Biochemist: The target is a bacterial UspA domain-containing protein: MYKKILTAVNEHLNSEVTARYAMNLARICGARLYLCFVAEKEMTASTINRAKEAVKRIFLEAEKIGIEIEAITETGDPVRKVGELVRGERIDIVFASTRKEDIERRFFAGTIARRLSLSLPCSMAIVRVVHTGRIHPKEILVPLKARIDHVEERAYFTAKIAQAFGSEVFIFHSPETVSKFFHGEIHLTPIEWAENLPKDISDFMEHMKRYRIAHAGRSVPGSIGRMITIEAFSKRHDLIIMGARQRSMLSSILKGNPVEEVLRNTPCDLIILKPRREG

The starting minibinder is: SVRLKFAMLLIDMIAIAVTSEQVVDEEGDEEARRFLEEVDRRIREYRREFARTEPPEVVEKFRERYIRFLDEVLAESRNPRLREVARELRARQ

Here is the predicted structure of the unmutated complex.
Amino acid sequence: MYKKILTAVNEHLNSEVTARYAMNLARICGARLYLCFVAEKEMTASTINRAKEAVKRIFLEAEKIGIEIEAITETGDPVRKVGELVRGERIDIVFASTRKEDIERRFFAGTIARRLSLSLPCSMAIVRVVHTGRIHPKEILVPLKARIDHVEERAYFTAKIAQAFGSEVFIFHSPETVSKFFHGEIHLTPIEWAENLPKDISDFMEHMKRYRIAHAGRSVPGSIGRMITIEAFSKRHDLIIMGARQRSMLSSILKGNPVEEVLRNTPCDLIILKPRREG
Amino acid sequence: SVRLKFAMLLIDMIAIAVTSEQVVDEEGDEEARRFLEEVDRRIREYRREFARTEPPEVVEKFRERYIRFLDEVLAESRNPRLREVARELRARQ
């Protein structure tokens, strides 16, 4: 699915962590990695030198693991230049970091990452970085709604990340609320959960089996956004992978409780995958 | 690797171009000119080295990226000395 992967690198350490996610995806997919730095008009020589060193570090790491890598440097507006590269090189997916400020106001409100997500003709992985050290996610939390936009790509991306790191995938699904009028609270056994599994989630799990990814499903009554909050506090998931349309789950959490502070302080990285738009 | 060395040199040229655009200073611009000419010489040397070990389409891709950088300086820079250097370097390609 992915043959050409672009990752944006700059002077911030979180861009290097993002690049390492992209690099490991490139390794497992047999893809070419495009390492892109865009020097903005007002950057200082010091800032450009820090970005230069970041490009060098990531390039050397990619060479050590034997992937094809290309370093591309541009000047000007990052959104326009990345867009030109995506079209000119036919990039399949772009990795970009969010900034801490974006998370503090809204989870997906950063100007560059948001502008890229609105304008690119390819898939995009937006990465919120918590750990600046070595990446080795042992457990990946995958919260899913009953309907999954682009289930095939979502499953492929998740499976390939899990394969690259030897991770186990934990799928969380909360059944839609049953009417109070019907029978009050409904408790599902593991067997009843399996029998009532939405088609899109069943398809997602079938992909995990096909890729031979260790996985487990969990289902509890209530809001899936509340389950993400509980898991972030009570367990050590190393990575969360969500779809772009699932960001409304985070908005609902923010309205109902202090989840904004939880997401700022959660101990794990987050990847938001936005599948490519139809042509 | 030669690909990394080329990328590092291009970032050096970009740093000079960006900082020269911010401050127009005759002595600084002349130093920047000498540095850009030296980096261009090294880029052309590495390009010849590439030709011995890399497929022709890879070598042409690197040349095109360098030329695109020079063309962007010519089109967008407000520093006339920087444009003059870019014009001279472009003509050597």

How does it sit?

Structural biologist: Its first helix lays Leu4, Met8, Ile11 and Ala15 along the target helix spanning Ala45 to Glu63. Its third helix brings charged residues to a neighboring target strand. All structures and outcomes here are computed, and none is measured.

Biochemist: How would you describe the impact of isoleucine in place of Leu4, tryptophan in place of Ile11 and tyrosine in place of Gln22?

Structural biologist: Strongly negative, by prediction, with no reliable pose. Ile11 normally fits against target Lys52, Val55 and Thr73, where tryptophan may be too bulky, but three simultaneous mutations obscure the cause.

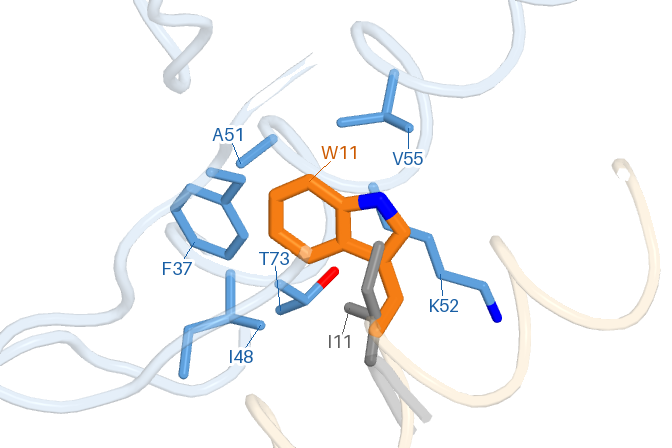
Tryptophan replacing Ile11, overlaid on the earlier pose near target Lys52, Val55 and Thr73, with the old side chain gray, the new orange and target residues blue. In every panel, a dashed line is a polar contact in that particular model; only those that persist from model to model count as bonds in the text.

Biochemist: Say whether binding rises with valine in place of Leu10, proline in place of Asp12 and alanine in place of Val18.

Structural biologist: It doesn't; predicted binding falls sharply, and placement becomes uncertain. Proline could distort the first helix and cannot keep Asp12's salt bridge to target Lys52. Alanine also offers target Lys41 and Ile48 less surface than Val18 does.

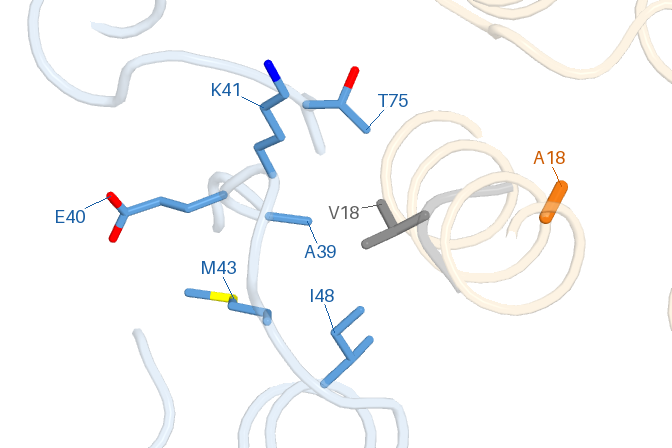
Alanine replacing Val18, overlaid on the earlier pose near target Lys41 and Ile48.

Biochemist: With methionine in place of Gln22, isoleucine in place of Arg65 and aspartate in place of Glu72, does the binder hold on differently?

Structural biologist: Yes, it is predicted to lose hold badly, without a dependable pose. Methionine cannot reproduce Gln22's hydrogen bonds to the target backbone at Lys41 and Met43, nor isoleucine Arg65's salt bridge to target Glu70. Shortening Glu72 might also strain its pairing with target Lys81.

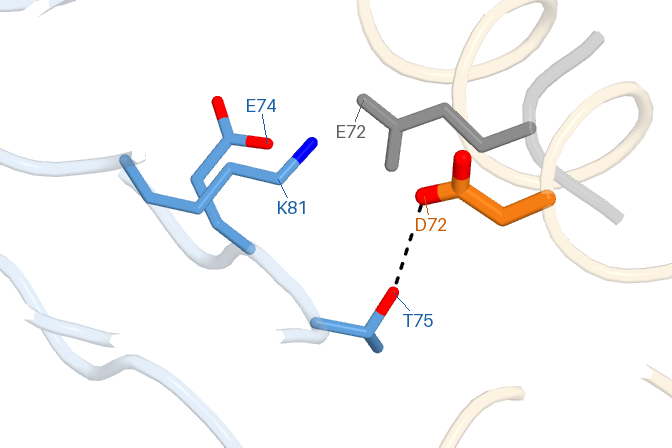
Aspartate replacing Glu72, near target Glu74, Thr75 and Lys81.

Biochemist: Does the design with alanine in place of Leu4 outperform the incumbent?

Structural biologist: No, it is predicted to underperform by far, and its position is unresolved. Leu4 nestles against target Lys56, Phe59 and Leu60; a methyl group probably leaves that greasy patch uncovered.

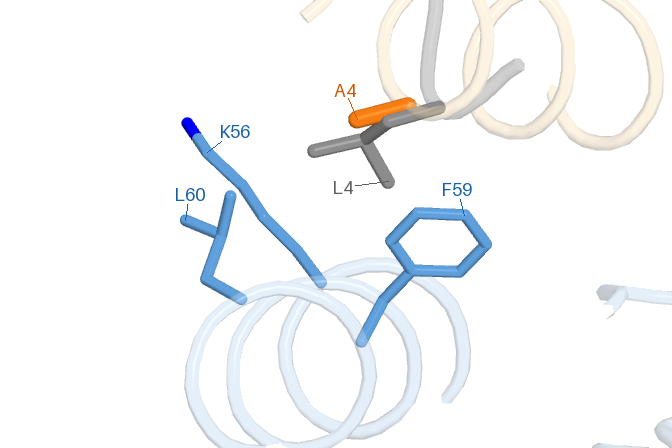
Alanine replacing Leu4, near target Lys56, Phe59 and Leu60.

Biochemist: With alanine in place of Val39, is binding tightened or loosened?

Structural biologist: Tightened, in the prediction, so this becomes the incumbent. Neither side chain at this second-helix position keeps contact with the target. Binder Arg68 gains a salt bridge to target Glu74 while binder Lys61 loses one to target Glu70, suggesting an indirect effect.

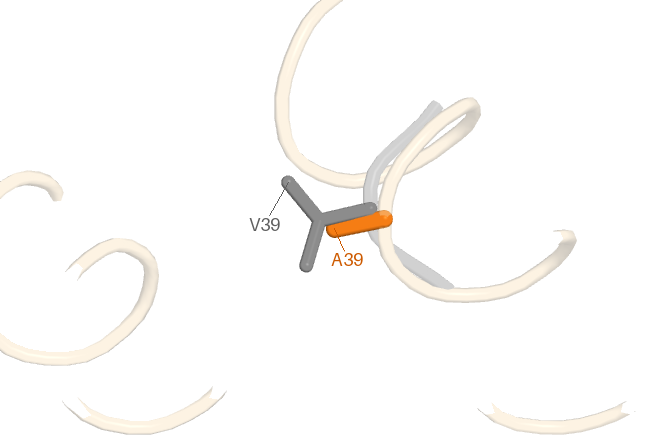
Alanine replacing Val39, with no target residue close enough to draw.

Biochemist: Does valine in place of Gln22 improve complementarity?

Structural biologist: No, modelled binding worsens greatly. In the incumbent, Gln22 hydrogen-bonds to the backbone of target Met43, whereas valine makes no lasting contact. That loop seems to need a long, polar partner.

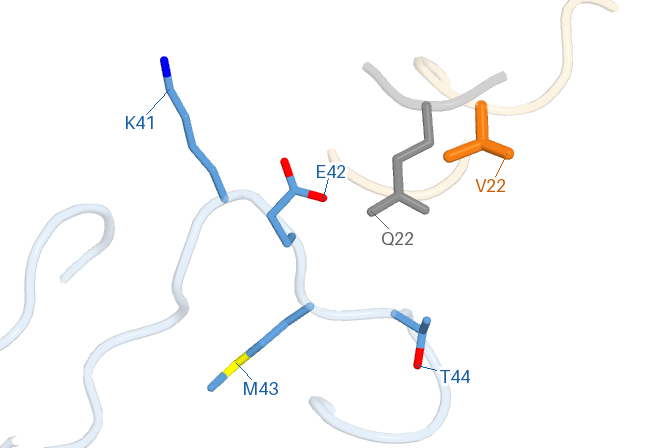
Valine replacing Gln22, near target Lys41, Glu42 and Met43.

Biochemist: What is the impact of glutamine in place of Arg92?

Structural biologist: Positive, by prediction, and it joins Ala39 in the incumbent. The mutation removes a charge from the fourth helix, but neither residue steadily touches the target here, so contacts don't explain the gain.

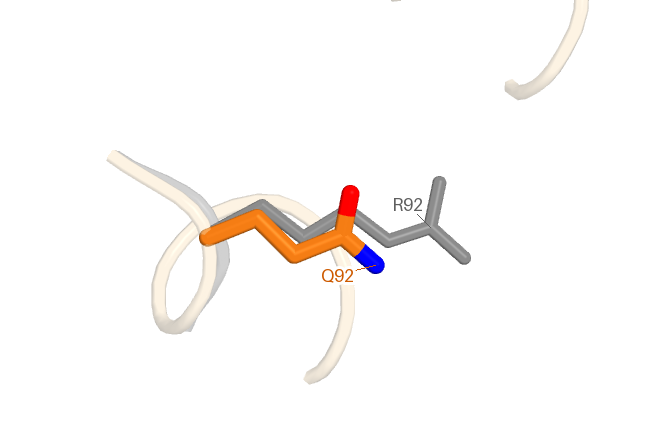
Glutamine replacing Arg92, with no target residue close enough to draw.

Biochemist: Say whether lysine in place of Glu54 raises binding.

Structural biologist: It doesn't; predicted binding is flat, and the incumbent stays. This loop position lies off the interface with either charge. Binder Arg65 trades contacts with target Glu70, Ile72 and Glu89 for a hydrogen bond to the backbone of target Thr73, with no apparent net benefit.

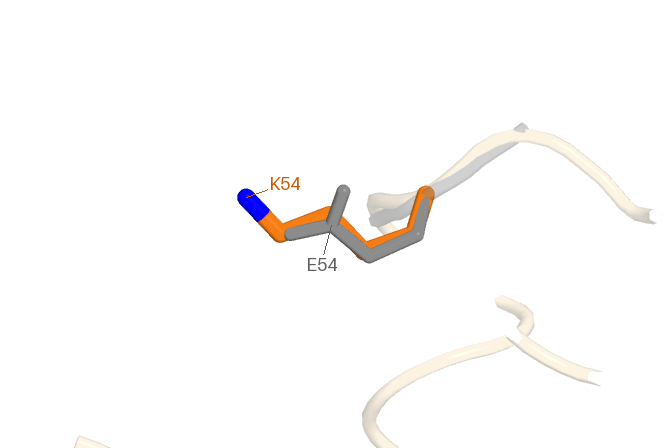
Lysine replacing Glu54, with no target residue close enough to draw.

Biochemist: If we swap in arginine in place of Lys61, glutamate in place of Arg65 and arginine in place of Glu72, does the grip change?

Structural biologist: Yes, it is expected to weaken. Arg61 preserves the salt bridges to target Glu70 and Glu89, but Glu65 forfeits its own, though it hydrogen-bonds to the backbone of target Thr73. Arg72 rests on target Thr75, abandoning the pairing with target Lys81. The charge reversals are plausible causes, though neither is isolated.

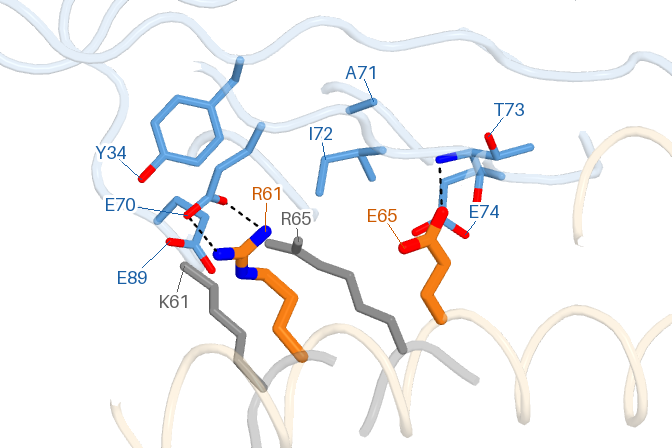
Glutamate replacing Arg65 and arginine replacing Lys61, near target Glu70, Ile72 and Glu89.

Biochemist: Is the incumbent beaten by isoleucine in place of Leu4, valine in place of Ala15 and asparagine in place of Gln22?

Structural biologist: No, that design is predicted to underperform. Val15 adds target Ala45 to its contact with target Ile48, but Ile4 keeps only target Phe59, and Asn22 loses the backbone hydrogen bonds. Branching at position 4 and shorter reach at 22 may both cost something.

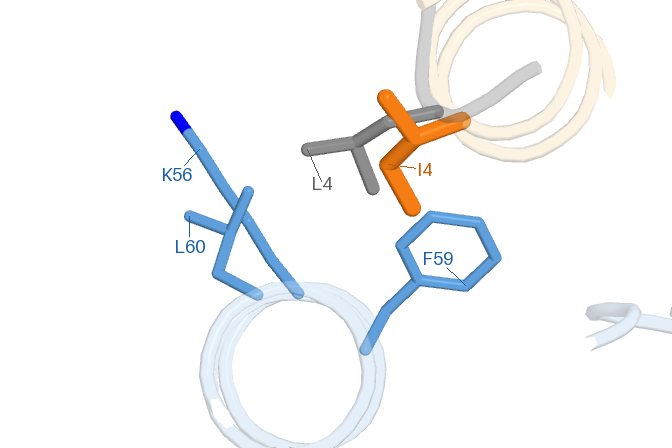
Isoleucine replacing Leu4, near target Lys56, Phe59 and Leu60.

Biochemist: With phenylalanine in place of Met8 and lysine in place of both Arg65 and Arg68, is binding tighter or looser?

Structural biologist: Much looser, in the model, which settles on no pose. Flexible Met8 fits among target Lys52, Val55 and Lys56, where a rigid ring may not. The lysines keep the positive charges facing the target's glutamates, but could contribute too.

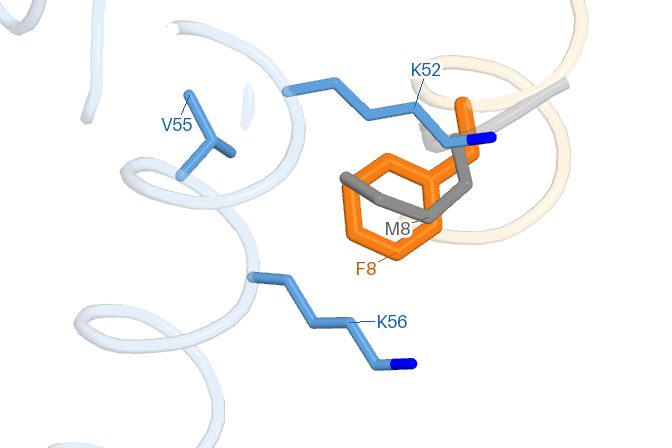
Phenylalanine replacing Met8, near target Lys52, Val55 and Lys56.

Biochemist: Does the fit improve with leucine in place of Ser1, asparagine in place of Asp12 and leucine in place of Arg68?

Structural biologist: No, predicted binding worsens sharply, leaving no trustworthy pose. These side chains cannot keep, respectively, a hydrogen bond to target Glu63 and salt bridges to target Lys52 and Glu74. Which loss matters most is unclear.

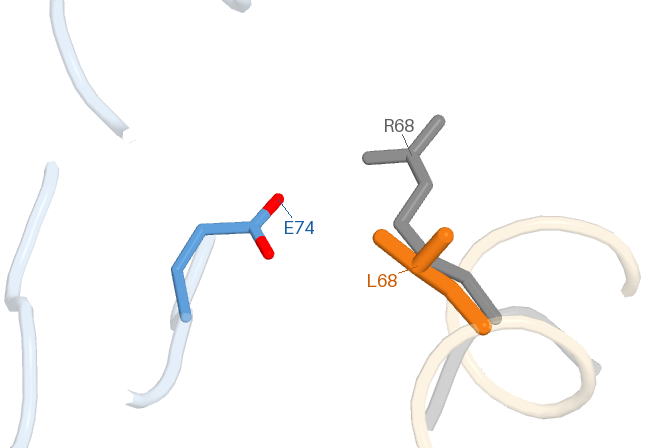
Leucine replacing Arg68, overlaid on the earlier pose near target Glu74.

Biochemist: How would you describe the impact of isoleucine in place of Ala17, leucine in place of Ser20 and serine in place of Tyr66?

Structural biologist: Strongly positive, by prediction, and all three enter the incumbent. None steadily contacts the target before or after, so they may repack the binder itself. Binder Arg3 now meets target Phe59 and the backbone of target Ile69, and binder Arg47 the backbone of target Thr73. Binder Lys61 and Arg65 each lose a salt bridge.

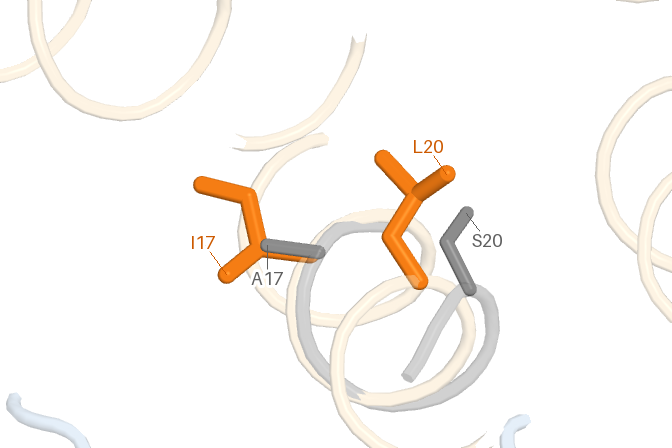
Isoleucine replacing Ala17 and leucine replacing Ser20, with no target residue close enough to draw.

Biochemist: Say whether phenylalanine in place of Leu4 raises binding.

Structural biologist: It doesn't; computed binding is about level, so Leu4 stays. The ring covers the same target Lys56, Phe59 and Leu60, while binder Arg3 and Met8 each lose a packing contact. Extra bulk seems tolerated but unrewarded.

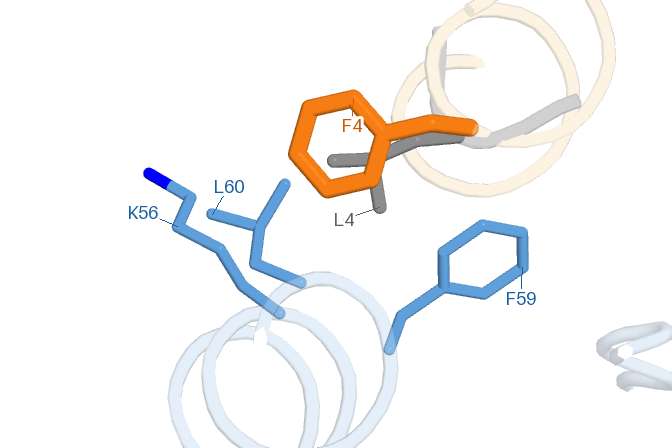
Phenylalanine replacing Leu4, near target Lys56, Phe59 and Leu60.

Biochemist: With glutamate in place of Met8, does the binder hold on differently?

Structural biologist: Yes, its predicted hold collapses, and no convincing pose remains. Target Lys52 and Lys56 might seem to invite an acid, but methionine probably uses their hydrocarbon stems and target Val55, a poor setting for a charge.

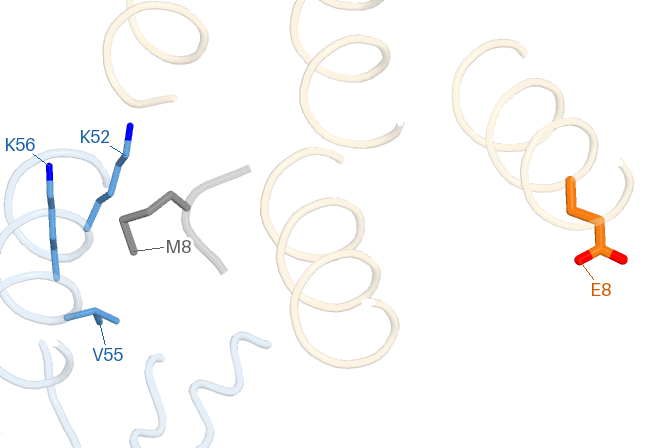
Glutamate replacing Met8, overlaid on the earlier pose near target Lys52, Val55 and Lys56.

Biochemist: Which design is best overall?

Structural biologist: The one carrying Ile17, Leu20, Ala39, Ser66 and Gln92, predicted to bind far better than the start: SVRLKFAMLLIDMIAIIVTLEQVVDEEGDEEARRFLEEADRRIREYRREFARTEPPEVVEKFRERSIRFLDEVLAESRNPRLREVARELRAQQ

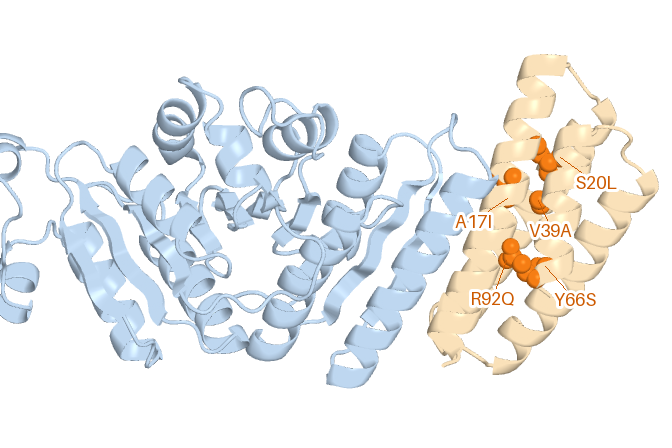
The final complex, target pale blue and binder pale orange, with mutated side chains as orange spheres.

Biochemist: What does this target want from a binder?

Structural biologist: The predictions favor a nonpolar stripe along the first helix: leucine or phenylalanine at 4 against target Phe59 and Leu60, methionine at 8 against target Val55, and glutamine at 22 to reach the target's loop backbone. Less directly supported are binder Ile11, Ile14, Ala15 and Val18, covering target Ile48, Val55, Thr73 and Thr75, and the salt bridges of binder Asp12 and Arg47 to target Lys52 and Glu74.

They disfavor shrinking Leu4, putting an acid at 8 or losing Gln22's polar reach. Every predicted gain comes from mutating positions initially outside the interface, so keep that stripe and vary the scaffold behind it.